# Replacements in a nanobody against a Clostridioides difficile STAS-like domain-containing protein

Target, the STAS-like domain-containing protein: MWKIFRNKTIRKKIRTDIINSIKKGEKVIFDFNGVSIISNSFADECFGKILEEMELQTLVNNTEFKDTNDNIRIIIKSVLRKY

Starting nanobody, numbered sequentially along the chain: QVQLQESGGGLVQAGGSLRLSCAASGSDFSLSAMGWYRQAPGKEREFVAGIRWGDRTKYADSVKGRFTISRDNAKNTVYLQMNSLKPEDTAVYYCAVILLPLNVDLLGREAEYDYWGQGTQVTVSS

Predicted structure:
Amino acid sequence: MWKIFRNKTIRKKIRTDIINSIKKGEKVIFDFNGVSIISNSFADECFGKILEEMELQTLVNNTEFKDTNDNIRIIIKSVLRKY
Amino acid sequence: QVQLQESGGGLVQAGGSLRLSCAASGSDFSLSAMGWYRQAPGKEREFVAGIRWGDRTKYADSVKGRFTISRDNAKNTVYLQMNSLKPEDTAVYYCAVILLPLNVDLLGREAEYDYWGQGTQVTVSS
């Protein structure tokens, strides 16, 4: 079964929530349970564009991407490396 | 291009200690996970220990309490302190790197490692 996050408004809101949580000193877990595929644009809107607001080290040290498959990790890594 | 060079292997008596080092070159490793794997003759390569952030570690059950992984980011070096060594610890020990470790659970997944060292022999005599 395929789950894809496709709404840009939802993507922007999720990014804002992530940034605010990290600024509060919270650890953020992204749970990909039941998610088989994501798009590059979804990953960029949710995770990549955070790097316009903080350093890669800050993001990586305060987040975990749980239950990802290999393809999802490739996409997320590719998106994060662009910045 | 990342290059990994292990050192510190050798022959040691059972009950003894060794400290392995793995020096990395070619890029910034502050965001990487580093791990140790080992392969005994005729056996599959197996996970030993991994480290993601300074104190975010994972160990194989067979080495918990005896081995300690650590890293020095200024030197781009990971260490494996091996205490209370047993003959079954005899193997070639490989250093490996994951460049963007998105989860600590990935430290035990061999396929996630992007670069591998040449290996260093550890022999524990009885």
């Amino acid at each position: 079964m395929w789950k894809i996050f496709r709404n840009k408004t939802i993507r922007k809101k999720i990014r804002t929530d992530i940034i605010n949580s990290i600024k509060k000193g919270e650890k953020v877990i992204f749970d990909f349970n039941g998610v088989s595929i994501i798009s590059n644009s979804f990953a960029d809107e949710c995770f990549g564009k955070i790097l316009e607001e903080m350093e890669l080290q800050t993001l990586v040290n305060n987040t975990e991407f749980k239950d990802t498959n290999d393809n999802i990790r490739i996409i997320i890594k590719s998106v994060l490396r662009k910045y | 291009q990342v290059q990994l060079q292990e050192s510190g292997g050798g022959l040691v008596q059972a009950g003894g200690s060794l400290r392995l080092s793995c020096a990395a070159s070619g890029s910034d490793f502050s965001l990487s996970a580093m791990g140790w794997y080992r392969q005994a003759p005729g056996k599959e390569r197996e996970f030993v220990a991994g480290i993601r952030w300074g104190d975010r570690t994972k160990y194989a059950d067979s080495v918990k309490g005896r081995f300690t992984i650590s890293r020095d980011n200024a030197k781009n070096t990971v260490y494996l302190q091996m205490n209370s060594l047993k003959p079954e610890d005899t193997a070639v020990y490989y250093c490996a790197v994951i460049l963007l470790p998105l989860n600590v659970d990935l430290l035990g997944r061999e396929a996630e490692y992007d670069y591998w060292g040449q290996g260093t022999q550890v022999t524990v005599s009885s």

All structures and binding effects described here are model predictions, not experimental findings.

1. Relative to the starting nanobody, the first parent sequence, a mutant carrying S30D in CDR1 and E112T in CDR3 was predicted to bind worse. In the parent, S30 only grazed target Q57, whereas E112 lay against target R73 and formed salt bridges with R73 and K77, despite the like charge of target D70 nearby. The mutant could not be placed on the target with confidence, so its contacts were unknown. Threonine cannot form salt bridges, which offered a plausible explanation, but the new charge at position 30 may also have mattered. Neither replacement was kept.

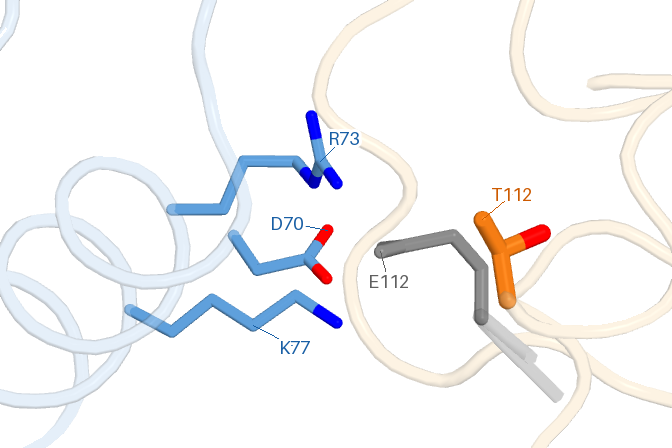
E112T beside target D70, R73 and K77, with the old side chain in gray, the new one in orange and the target's residues in blue. In every panel, a dashed line is a polar contact in that particular model; the description keeps to bonds found in a majority of the models.

2. The predicted grip of the L31Y mutant on the target tightened greatly. In CDR1, leucine had rested on L56 and Q57 of a target helix, and the larger tyrosine retained these contacts while also reaching V60. Elsewhere in the binder, S30 settled against target Q57 and made a backbone hydrogen bond to N61, and L100 gained contact with target L56, although W53 lost its hydrogen bond to N61. Fuller coverage of the nonpolar patch around L56 and V60 probably contributed to the gain. This mutant became the parent sequence.

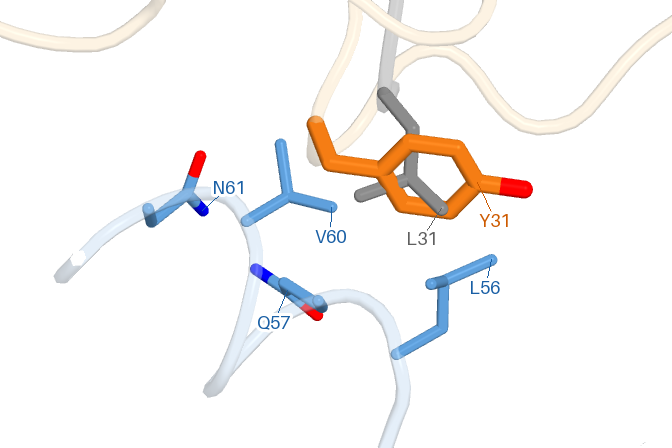
L31Y with target L56, Q57, V60 and N61.

3. Next, L100G in CDR3 was examined, and predicted binding was sharply diminished by it. The leucine had lain against target L56, V60, K77 and L80, a largely hydrophobic surface to which the hydrocarbon stem of lysine can contribute. With glycine, no reliable binding arrangement emerged. Glycine removes the side chain and makes the backbone more flexible, so both lost packing and a looser loop were possible causes. L100 was retained.

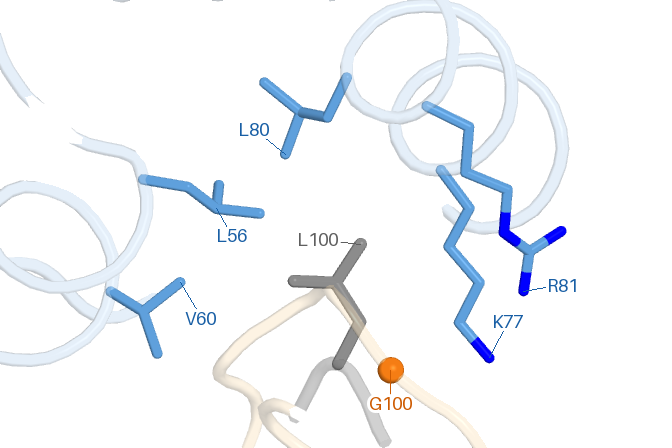
L100G with target L56, V60, K77, L80 and R81.

4. Compared with the parent sequence, the combination of Y31H and P101T was expected to bind worse. Histidine held on to target L56 but lost the tyrosine's contacts with Q57 and V60. In CDR3, proline had also rested on target V60, which threonine hardly reached. The backbone of binder L100 gained a hydrogen bond to target K77, evidently without making up the difference. Both replacements withdrew from V60, which suggested that covering this valine mattered, although their effects could not be separated. The parent was unchanged.

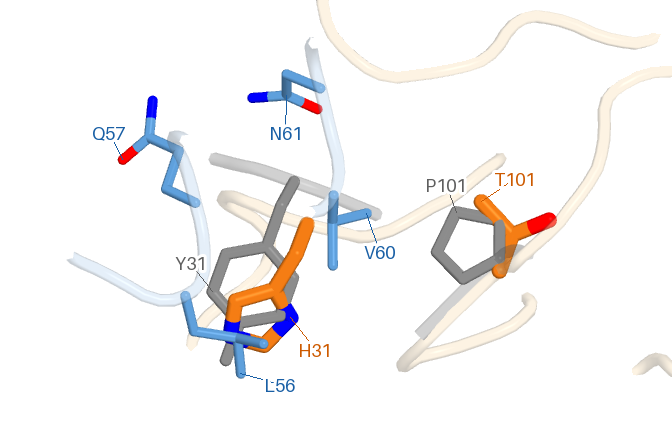
Y31H and P101T with target L56, Q57, V60 and N61.

5. The modelled grip of the mutant with Y31T and A111S neither tightened nor loosened appreciably. Threonine, though much smaller than tyrosine, touched the same target residues, L56, Q57 and V60, while the backbone hydrogen bond from binder S30 to target N61 was lost. Position 111 in CDR3 had no lasting contact with the target as either alanine or serine. Position 31 therefore seemed to need coverage of the patch more than an aromatic ring, and the branched, methyl-bearing threonine could supply it. With no clear gain, the parent sequence stayed.

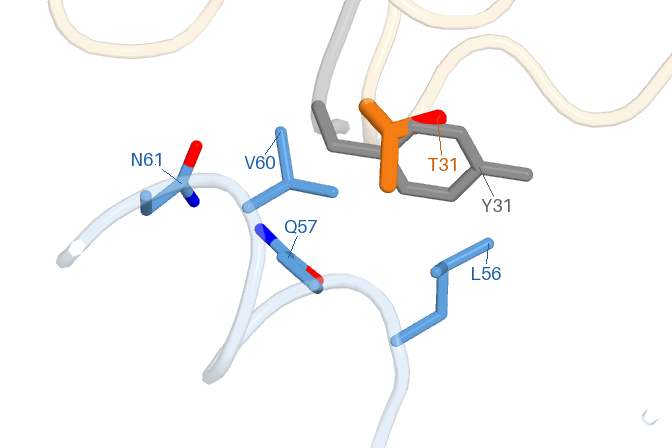
Y31T with target L56, Q57, V60 and N61.

6. When R109S and A111E were examined together in CDR3, predicted binding was diminished. Arginine had formed a salt bridge with target D70, though it also sat near the positive charge of target R73. Serine made no persistent contact, and neither did the glutamate at position 111. Binder E112 also ceased to lie against R73. Loss of the salt bridge was a likely cause, but the pair also made the loop more negative, and an effect on its shape could not be excluded. Both replacements were discarded.

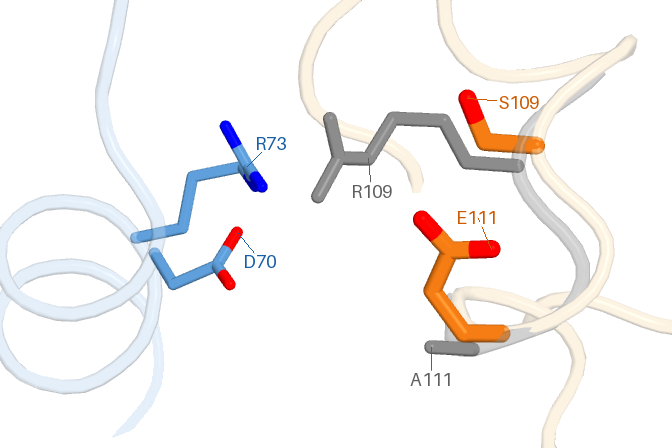
R109S and A111E with target D70 and R73.

7. Relative to the parent sequence, Y31T combined with P101V was predicted to bind better. Threonine again preserved the contacts with target L56, Q57 and V60, while valine only brushed V60, where proline had packed. Binder R56 gained a hydrogen bond to the backbone of target N61, and the L100 backbone gained one to target K77. Against this, binder R52 lost its bond to the backbone of target T63, L100 left target L56, and E112 packed less closely on target R73. Since Y31T had brought no gain alongside A111S, P101V may have helped by letting CDR3 settle differently, but it was not tested alone and its direct contacts did not explain the result. Both replacements entered the parent sequence.

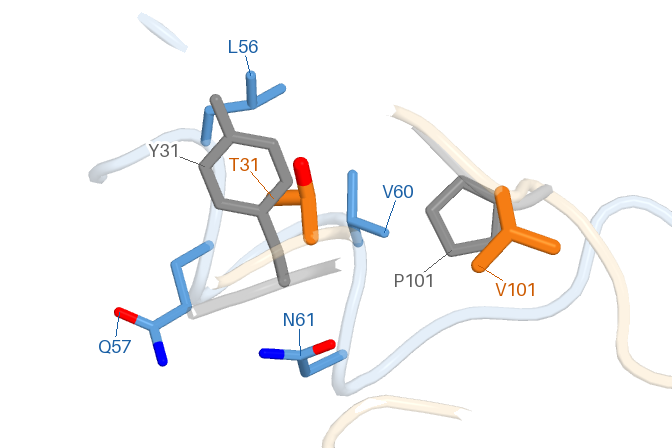
Y31T and P101V with target L56, Q57, V60 and N61.

8. The computed grip of the mutant with N103D and R109P, both in CDR3, loosened greatly. Asparagine had hydrogen-bonded to target E64 and the backbone of F65, and had rested on F65 and K66 of this strand. Aspartate kept the packing and gained a salt bridge with K66, but lost the hydrogen bonds and brought a negative charge close to E64. Proline gave up the salt bridge to target D70. The bond from binder R56 to target N61 and the salt bridge from binder E112 to target K77 also disappeared. Charge repulsion, lost pairings and a loop constrained by proline could all have contributed. Neither replacement was kept.

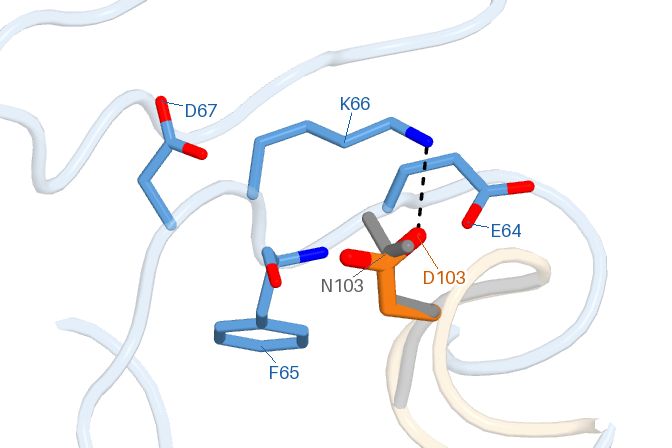
N103D with target E64, F65, K66 and D67.

9. Here S30Y and L102G were examined, and modelled binding was severely diminished by them. L102 in CDR3 had made a backbone-to-backbone hydrogen bond with target F65 and had nestled among F65, R73, I76 and K77, between strand and helix. Glycine scarcely met F65, and the nanobody shifted on the target. Tyrosine at position 30 lay on target L56 and Q57 but lacked the serine's backbone bond to N61, and binder T31 lost its hold on L56, Q57 and V60. A new salt bridge from binder D114 to target K77 did not compensate. Removal of a hydrophobic anchor was a likely cause, though the bulky tyrosine may also have displaced CDR1. The parent sequence stood.

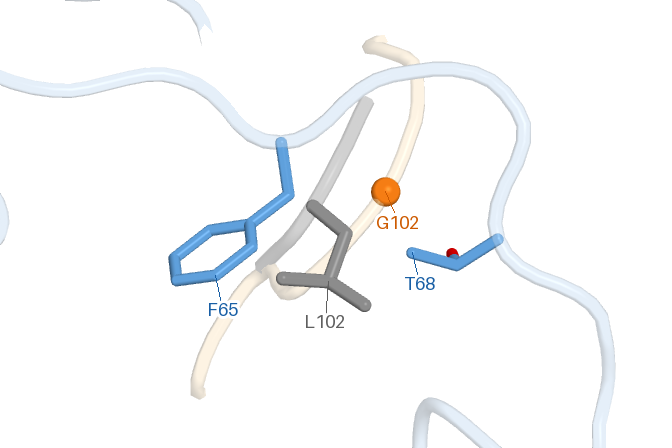
L102G with target F65 and T68, the old binder being laid onto the new pose.

10. Against the parent sequence, a mutant with G54S and N103G was expected to bind better. In CDR2, serine rested on target N61, where glycine had made no steady contact. At position 103, glycine gave up the asparagine's hydrogen bonds and packing, and only skimmed target E64 and F65. Binder R52 recovered its hydrogen bond to the backbone of target T63, and binder D105 bonded to the backbone of target D67 despite their like charges, while binder R56 lost its bond to target N61. The asparagine's contacts were thus dispensable in this combination. The gain might have come from the serine, from a more adaptable CDR3, or from both, and both replacements were carried forward.

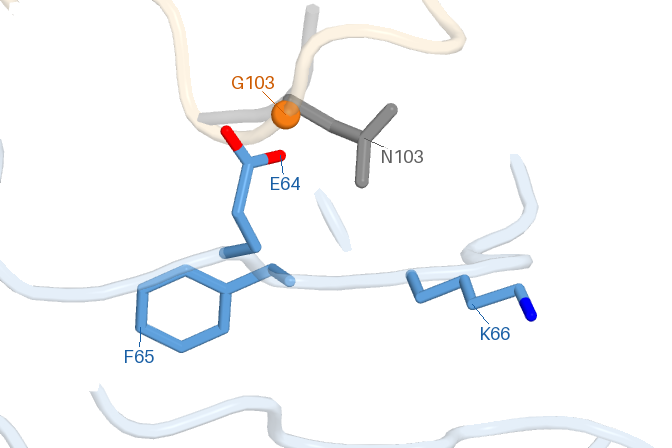
N103G with target E64, F65 and K66.

11. The predicted grip of the V101L mutant loosened. Both side chains made only marginal contact with target V60, so the differences lay elsewhere. Binder R52 lost its hydrogen bonds to the backbone of target V60 and T63 and came near the like charge of target K27. Binder S30 lost its bond to target N61, although W53 gained contact with target Q57. The longer leucine probably disturbed the way the loops sat together, an indirect effect from a residue at the edge of the interface. V101 was retained.

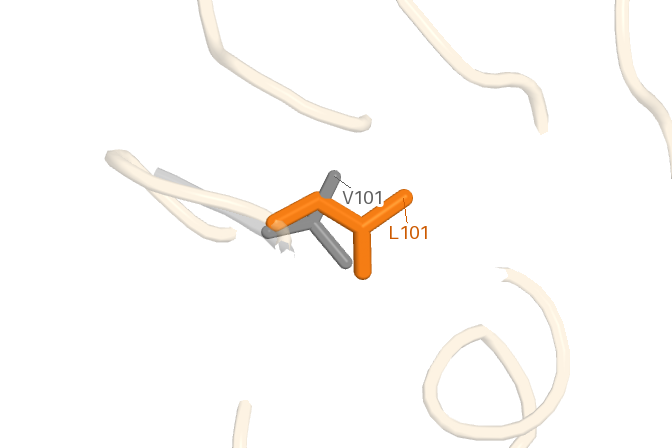
V101L, with no target residue close enough to be drawn.

12. The pair T31M and L102Q was examined next, and computed binding was greatly diminished by it. In the parent, T31 covered target L56, Q57 and V60, and L102 sat among target F65, R73, I76 and K77. No dependable placement was obtained for the mutant. A polar amide would be expected to suit the hydrophobic site at F65 and I76 poorly, but methionine changed another contact patch at the same time, so the loss could not be assigned to glutamine alone. The parent was unchanged.

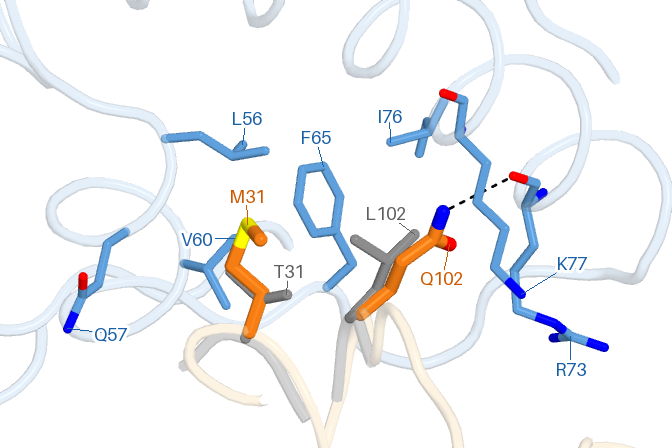
L102Q and T31M with target L56, Q57, V60, F65, R73, I76 and K77.

13. Relative to the parent sequence, T31D was predicted to bind far worse. Aspartate still touched target L56 and Q57 and even added a hydrogen bond to the Q57 backbone, but it lost V60. Binder S30 and W53 lost their respective bond and packing with target N61, and binder R52 lost its bond to target T63. A carboxylate is costly to strip of water beside nonpolar residues, and that cost probably outweighed the new hydrogen bond. The result also fitted the pattern at position 31, where tyrosine and threonine reached V60 but leucine, histidine and aspartate did not. T31 stayed.

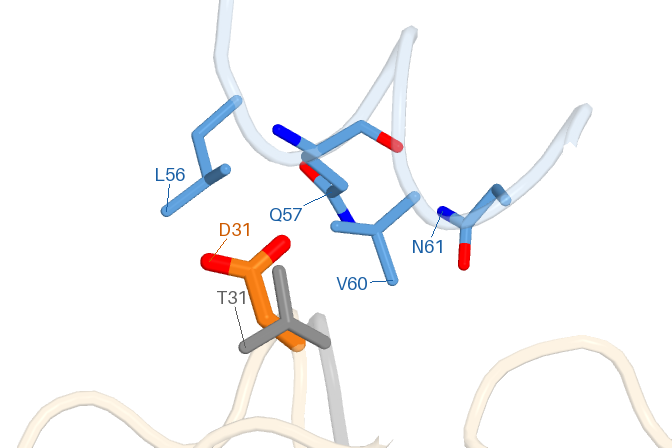
T31D with target L56, Q57, V60 and N61.

14. The modelled grip of the mutant with V101M and E112Q loosened. Methionine, like valine, hardly touched target V60. Glutamine exchanged the salt bridge with target R73 for a hydrogen bond and removed the like charge near target D70. Binder R56 also lost its packing on target E64, and L100 its backbone bond to target K77. The outcome was consistent both with a preference for negative charge at position 112 and with the earlier cost of lengthening residue 101, and it could not distinguish between them. Neither replacement was kept.

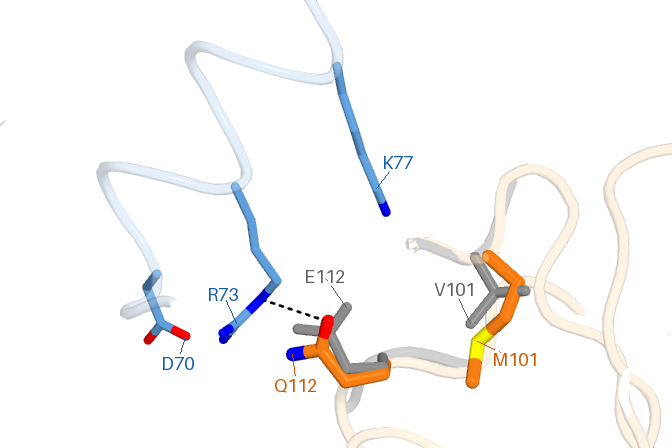
E112Q and V101M with target D70, R73 and K77.

15. Here L102V was examined on its own, and predicted binding was strongly diminished by it. Valine still touched target F65, R73 and K77, but it no longer reached I76, and the backbone hydrogen bond with F65 was gone. This isolated the importance of L102, which the paired glycine and glutamine replacements had only suggested. Hydrophobic character alone was insufficient, and leucine's length and shape apparently let it fill the site while its backbone paired with the target strand. L102 was retained.

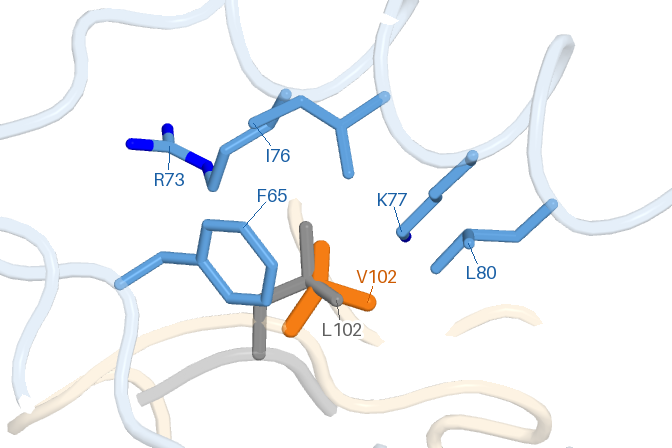
L102V with target F65, R73, I76, K77 and L80.

16. Compared with the parent sequence, V104I together with A111S was expected to bind about the same. In CDR3, isoleucine reproduced the valine's packing on target E64 and its backbone hydrogen bond to that residue, as might be expected of a similar branched side chain. Position 111 again made no lasting contact. Binder D105 lost its hydrogen bond to the backbone of target D67 with little apparent cost. The parent sequence was kept.

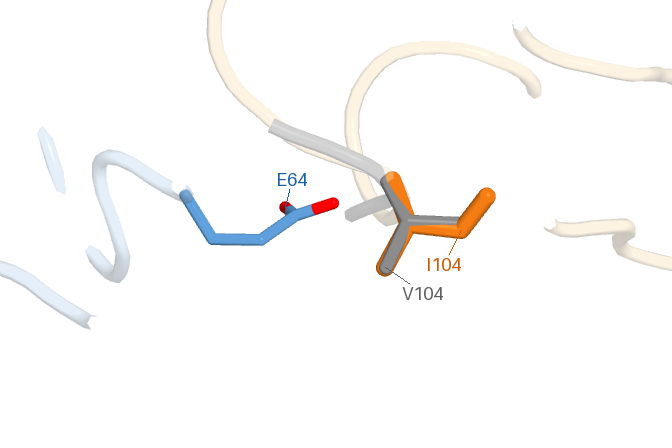
V104I with target E64.

The best design overall was mutant 10, which differed from the start by L31T, G54S, P101V and N103G. It was predicted to bind far better than the starting nanobody, and its interface was modelled with confidence.

Final sequence: QVQLQESGGGLVQAGGSLRLSCAASGSDFSTSAMGWYRQAPGKEREFVAGIRWSDRTKYADSVKGRFTISRDNAKNTVYLQMNSLKPEDTAVYYCAVILLVLGVDLLGREAEYDYWGQGTQVTVSS

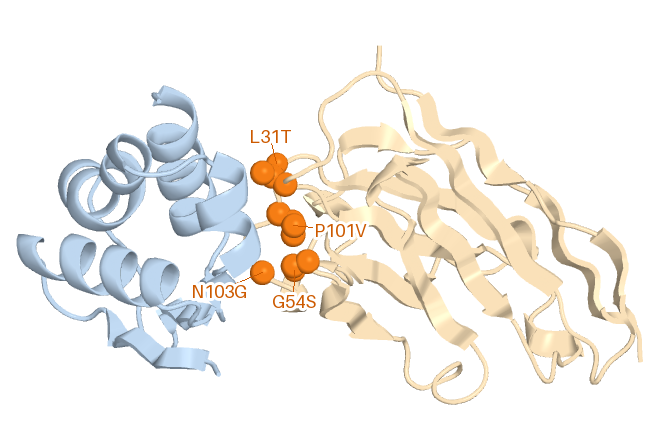
The whole final complex, with the target in pale blue, the binder in pale orange and the side chains that differ from the start as orange spheres.

The predictions favored a binder anchored by CDR3 leucines, with L102 among target F65, R73, I76 and K77 and its backbone bonded to F65, and L100 against target V60 and K77. At position 31 they favored an uncharged side chain that covered target L56, Q57 and V60, as threonine and tyrosine did. Around this core, the better designs kept binder R109 paired with target D70 and binder E112 with target R73, though these residues were only ever replaced alongside others. Binder R52 and R56 formed salt bridges with target E64, but their necessity was not tested.

The predictions also favored compact valine at position 101 and the combination of serine at 54 with glycine at 103, while tolerating isoleucine at 104 and serine at 111. They argued against shortening either anchoring leucine, placing aspartate at position 31 or lengthening residue 101 and, less certainly, against a polar side chain at 102, a negative charge at 103 beside target E64, or loss of the charges at 109 and 112.